User: A tryptophan sits among the helices of this site on ribosomal RNA small subunit methyltransferase G, from Campylobacterales.

The target: MLEEKLAKFTELLLEWNSIHNLTGAKNAYEVEKNIEDSLYPTTFIKKPSSILDVGTGAGFPGMILAIAYEDVPVVLCEPRQKRASFLKYVAMELELSNVEVVKKRVEQYDAEPFGLISSRAVTDTKMLLDLTKHLQSAKTAFLFYKGEQVFNELEAVEQQLDFDIIEKNQRNYLYIKA

The starting minibinder: DPDRLDLTKEQMAEVLRAIEAPPSAIERYERLYDRMAAPGADADDLGDFKYFFLQKVIQALERAARQ

Here is the predicted structure of the unmutated complex.
Amino acid sequence: MLEEKLAKFTELLLEWNSIHNLTGAKNAYEVEKNIEDSLYPTTFIKKPSSILDVGTGAGFPGMILAIAYEDVPVVLCEPRQKRASFLKYVAMELELSNVEVVKKRVEQYDAEPFGLISSRAVTDTKMLLDLTKHLQSAKTAFLFYKGEQVFNELEAVEQQLDFDIIEKNQRNYLYIKA
Amino acid sequence: DPDRLDLTKEQMAEVLRAIEAPPSAIERYERLYDRMAAPGADADDLGDFKYFFLQKVIQALERAARQ
Repeated sequence: MLEEKLAKFTELLLEWNSIHNLTGAKNAYEVEKNIEDSLYPTTFIKKPSSILDVGTGAGFPGMILAIAYEDVPVVLCEPRQKRASFLKYVAMELELSNVEVVKKRVEQYDAEPFGLISSRAVTDTKMLLDLTKHLQSAKTAFLFYKGEQVFNELEAVEQQLDFDIIEKNQRNYLYIKA
Repeated sequence: DPDRLDLTKEQMAEVLRAIEAPPSAIERYERLYDRMAAPGADADDLGDFKYFFLQKVIQALERAARQ
């Protein structure tokens, strides 16, 4: 079930990427690495009540988390038309009733607060927290897929945060608990 | 202009049959077309799907012509 949907996602992404240039991933192996990267935090995060994925791109990590957490509402926020079209197509093909795709910049998106806000976007941690302020509550956690820059980014955040940084395969997963 | 492609569902099905796509693939694309063309759907999403579809067909025909 999960593995079947992830394999189908990989197929659909490679097909669409050949036409619309959605991602830099060139083959199934590179897509599968992005899937593994996206899935890894499910081993250490608390299962969220809902997910907003900011700047999800070709669906990383948000679409992958939506496939893994079929009972969790997931909003994929992606302003680029070709990427948003792809994400809607995938949600239909895989029958992902928990997925909503929003073709807006996150600061223009208005909704009730989320249980988890995720991003693999290059935007720094302080900016991500600021841009999503209107979508947060006291119960909101964050999951940011970072590289080596995460330690410097946290120095710029003035508020005290309850966070963990988990390292795997040169990825730093920043998990900010509610 | 990909956003203004005038391709009907019936034309899409005819193209798929001409390139010998399996009946299950034809049914899948017809269902997707209907959902993307549904009332309230974003017309740009249907346009992007039509463009993707046509480019895949062109690629298939080009491969066949090289053989």

How are replacements in the binder judged?

Advisor: Nothing is measured in a lab: structures and effects alike come from a prediction model. Each trial is compared with the baseline, the best design so far.

User: Binder Q59 only grazes target S18 and I19. Would Q59R be a gain or a loss for binding?

Advisor: A predicted gain, so it enters the baseline. R59 packs against both and hydrogen-bonds to S18, including its backbone, probably thanks to arginine's reach.

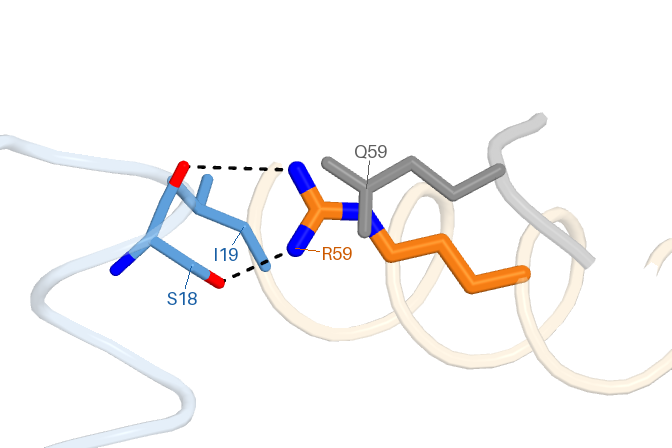
Q59R by target S18 and I19, with the old side chain gray, the new orange and target residues blue. Dashes in these pictures mark polar contacts in a single prediction; the description keeps to bonds found in a majority of the models.

User: Binder D45 bonds to target Q81, S85 and K88; F52 lies against E15, W16, I19 and Y89. Is the effect of D45T+F52I positive, negative or null?

Advisor: Negative, as modelled. T45 loses the Q81 bond and K88 salt bridge; I52 meets H20 but leaves E15 and Y89. Either could be responsible.

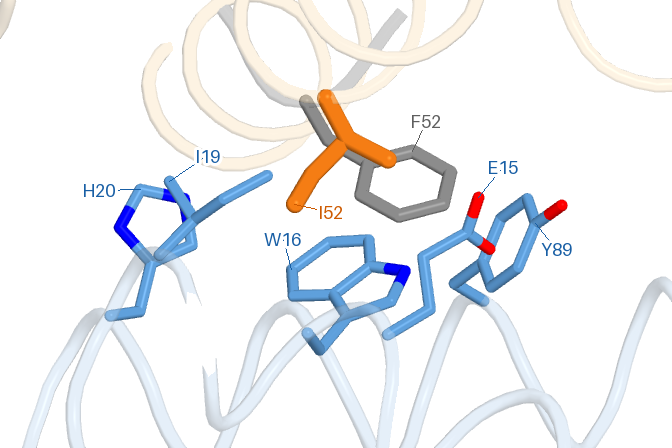
F52I with target E15, W16, I19, H20 and Y89.

User: What does D48N+F52L do to affinity? Besides F52, this replaces D48, which hydrogen-bonds to target H20, Q81 and S85 and salt-bridges K82.

Advisor: Lowers it, by prediction. Uncharged N48 loses K82, Q81 and packing on W16, while L52 misses Y89. Both charge and ring may matter.

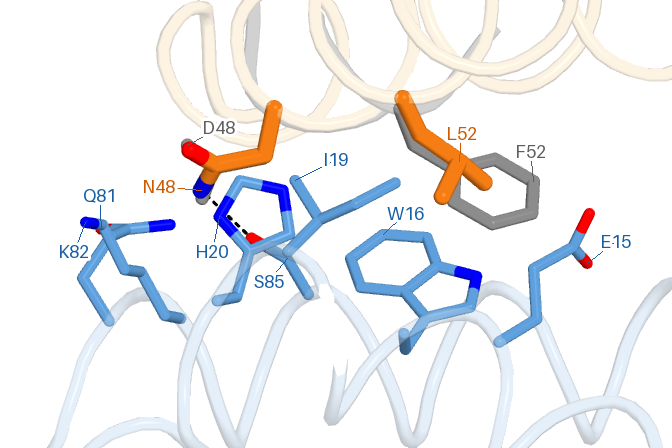
D48N+F52L amid target W16, I19, Q81 and K82.

User: Binder L32 rests on target M92 and E93. Would L32I+F52Y be a gain or a loss?

Advisor: A large predicted gain, and both are kept. I32 contacts Y89 and M92. Y52 retains the ring's packing and hydrogen-bonds to E15, a plausible benefit of its hydroxyl, though neither replacement is isolated.

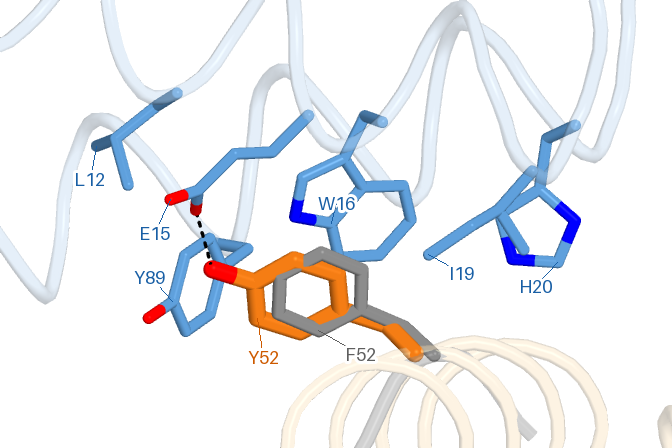
F52Y near target E15, W16, I19 and Y89.

User: Binder D45 still bonds to target Q81, S85 and K88, L46 has no steady partner, and Q55 touches I19. Which way does D45A+L46F+Q55E go?

Advisor: The computed effect is positive; all join the baseline. A45 just rests on S85, F46 makes no steady contact, and E55 stays on I19. Binder D42 and D44 gain salt bridges to target K88 and K103 respectively, perhaps compensating for D45.

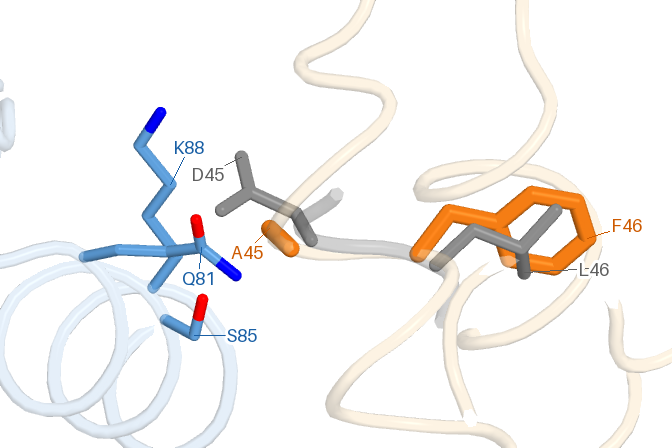
D45A+L46F with target Q81, S85 and K88.

User: Binder Y29 brushes target Y89, and D48 holds its polar network. What does Y29Q+D48Y do to affinity?

Advisor: It is predicted to fall. Q29 hydrogen-bonds to E93. Y48 packs broadly but forfeits the Q81, S85 and K82 bonds, and binder D44 loses K103. Those losses may contribute.

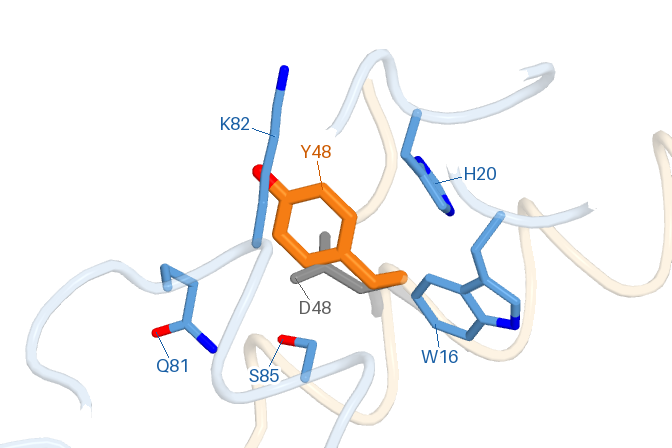
D48Y among target W16, H20, Q81, K82 and S85.

User: Binder D44 touches target Q81 and pairs with K103, as D48 does with K82. Is D44L+D48S a gain or a loss?

Advisor: A large predicted loss, with no reliable pose to read contacts from. Removing acids that face lysines, without adding bulk at 48, may be the cost.

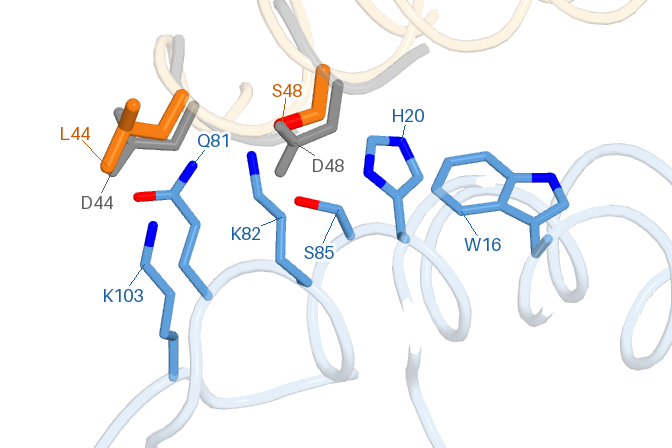
D44L+D48S laid onto the baseline's pose, near target Q81, K82 and K103.

User: Binder R28 salt-bridges target E93, and M36 lies on Y89 and M92. Is R28K+M36F positive, negative or null?

Advisor: Null in the model, so the baseline stays. K28 keeps the bridge, and F36 keeps the packing while adding K88. Similar chemistry apparently suffices.

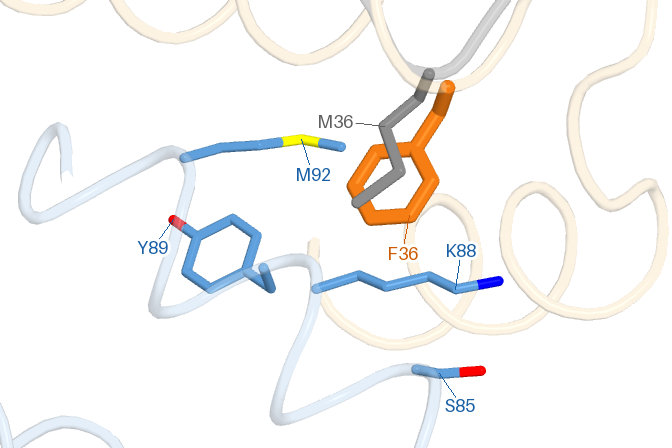
M36F beside target K88, Y89 and M92.

User: Binder R35 leans on target M92, and R59 bonds to S18. What does R35Y+R59H do?

Advisor: It sharply lowers predicted affinity. Y35 still touches M92, though binder M36 no longer does. H59 has no steady contact, probably being too short to bond with S18.

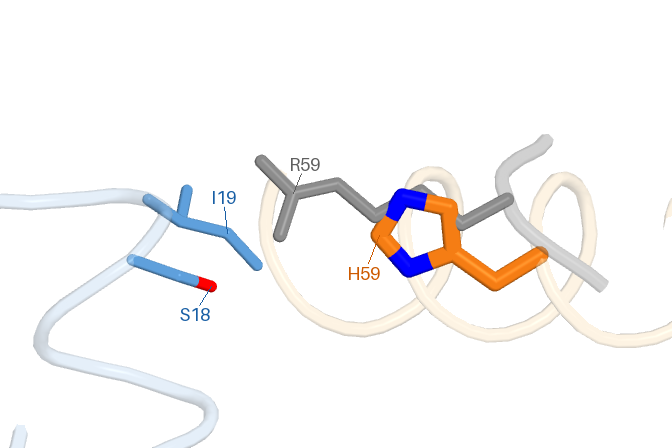
R59H with target S18 and I19.

User: Would Y29H+K56Y+R59Y be a gain or a loss? Binder Y29 skims target Y89, K56 salt-bridges E15, and R59 holds S18.

Advisor: A heavy predicted loss. The binder's placement becomes uncertain, possibly because tyrosines cannot reproduce the bonds of those long, positive side chains.

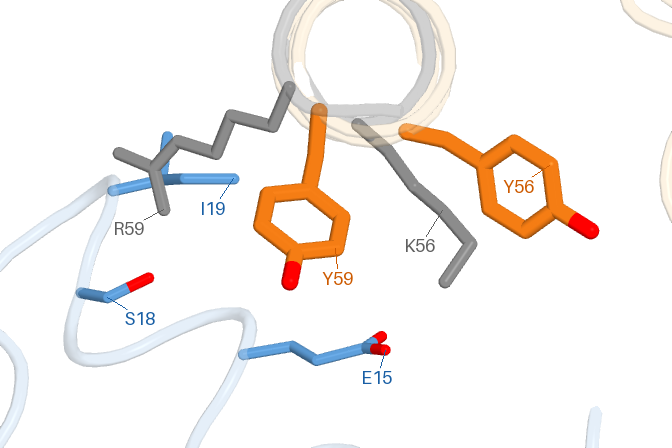
K56Y+R59Y overlaid on the baseline's pose, by target E15, S18 and I19.

User: Binder F49 and Y52 both touch target Y89, and Y52 also meets E15, W16 and I19. What is the effect of F49T+Y52L?

Advisor: Strongly negative, as computed, with no dependable pose. Removing both rings presumably leaves this hydrophobic patch poorly covered.

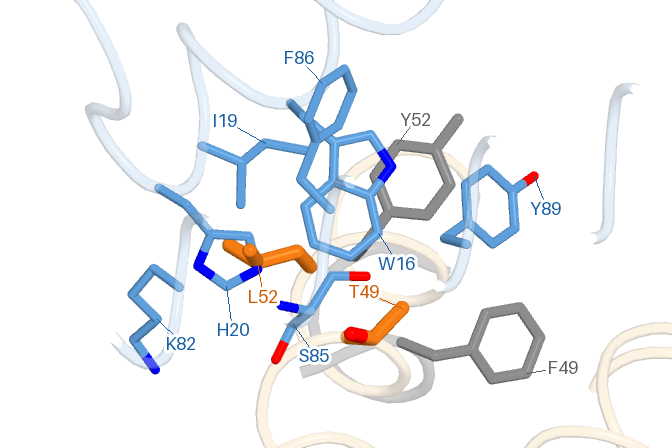
F49T+Y52L set onto the baseline's pose, near target W16, I19 and Y89.

User: What does R35D+D48H do to binder positions that touch target M92 and bridge to K82, respectively?

Advisor: Predicted affinity drops steeply, and no clear pose emerges. An acid near target E93 or the missing charge beside K82 could be responsible.

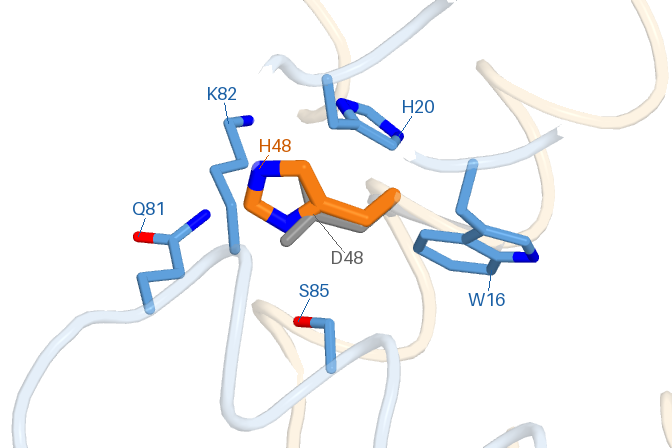
D48H superimposed on the baseline's pose, with target W16, H20, Q81, K82 and S85.

User: Binder M36 covers target Y89 and M92, while Y52 and K56 both bond to E15. Is M36V+Y52F+K56R a gain or a loss?

Advisor: A large predicted loss, without a trustworthy pose. Dropping the hydroxyl fits the earlier F52Y result, but the shorter valine or bulkier arginine might also hurt.

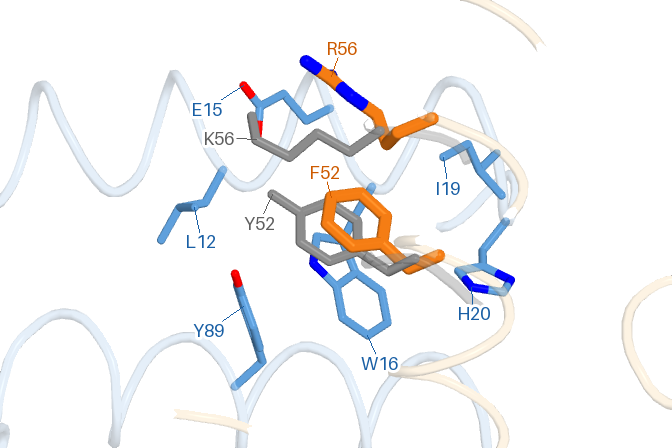
Y52F+K56R near target E15, W16 and I19.

User: Binder Y29 hardly meets target Y89, and F53 has no steady contact. Is Y29Q+F53I positive, negative or null?

Advisor: Positive, by prediction, and both are kept. Q29 hydrogen-bonds to Y89 and E93, suggesting an amide suits this polar edge. I53 makes no steady contact but could help indirectly.

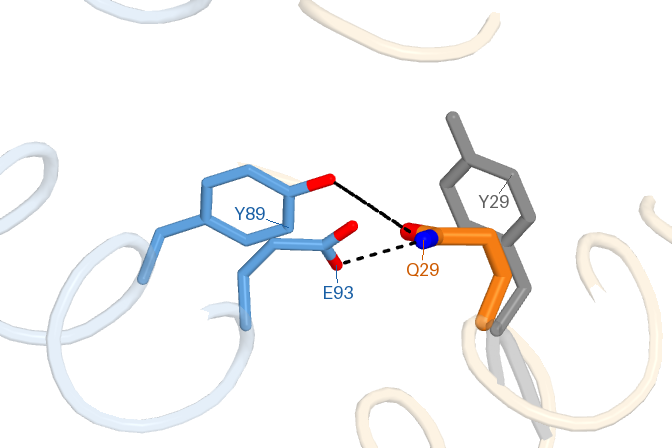
Y29Q with target Y89 and E93.

User: Binder D44 and D48 still salt-bridge target K103 and K82. What does D44Q+D48Y do to affinity?

Advisor: Nothing meaningful in the prediction; the baseline stands. Both bridges go, but Q44 stays on Q81, Y48 packs broadly, and binder D42 gains a bond to Q81. These may compensate, though contacts don't explain why D48Y fared worse earlier.

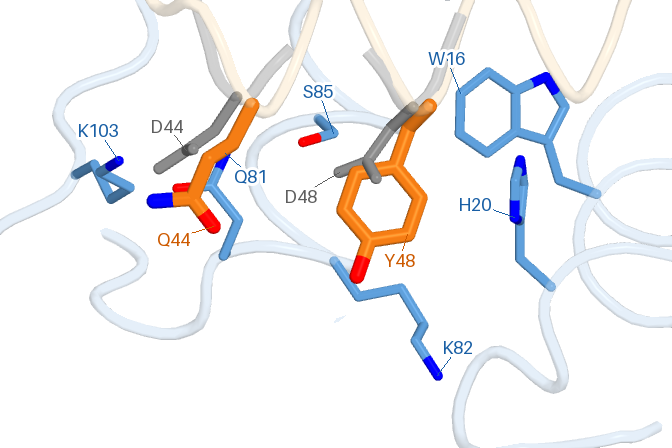
D44Q+D48Y near target W16, Q81, K82 and K103.

User: Which design comes out best?

Advisor: The one carrying Y29Q+L32I+D45A+L46F+F52Y+F53I+Q55E+Q59R, predicted with a confident interface to bind far better than the start.

Its sequence: DPDRLDLTKEQMAEVLRAIEAPPSAIERQERIYDRMAAPGADADAFGDFKYYILEKVIRALERAARQ

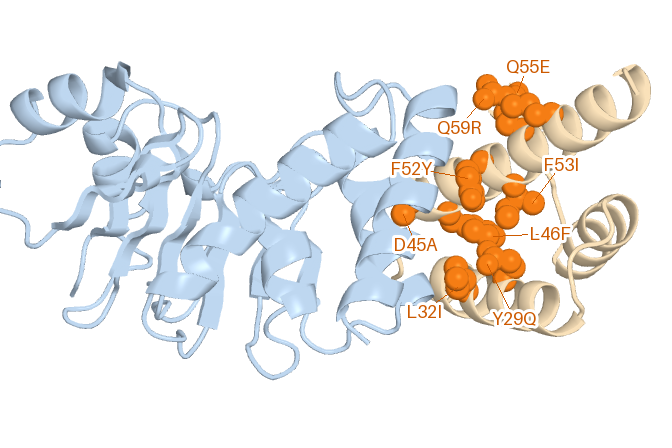
The final complex, with the target pale blue, the binder pale orange and changed side chains as orange spheres.

User: What does this target want from a binder?

Advisor: The predictions favor tyrosine at binder 52, covering target W16, I19 and Y89 and bonding to E15, and arginine at 59 for S18. They favor hydrophobic side chains at 32, 36 and 49 against the Y89 and M92 patch, glutamine at 29 for Y89 and E93, and lysine at 56 for E15. Acids at 42, 44 and 48 suit the target's lysines, although glutamine at 44 with tyrosine at 48 is tolerated, and 45 can be alanine.

They discourage aliphatic residues at 52, rings at 59, and asparagine, serine or histidine at 48. Only Q59R is tested alone, so the other preferences are inferred from combinations.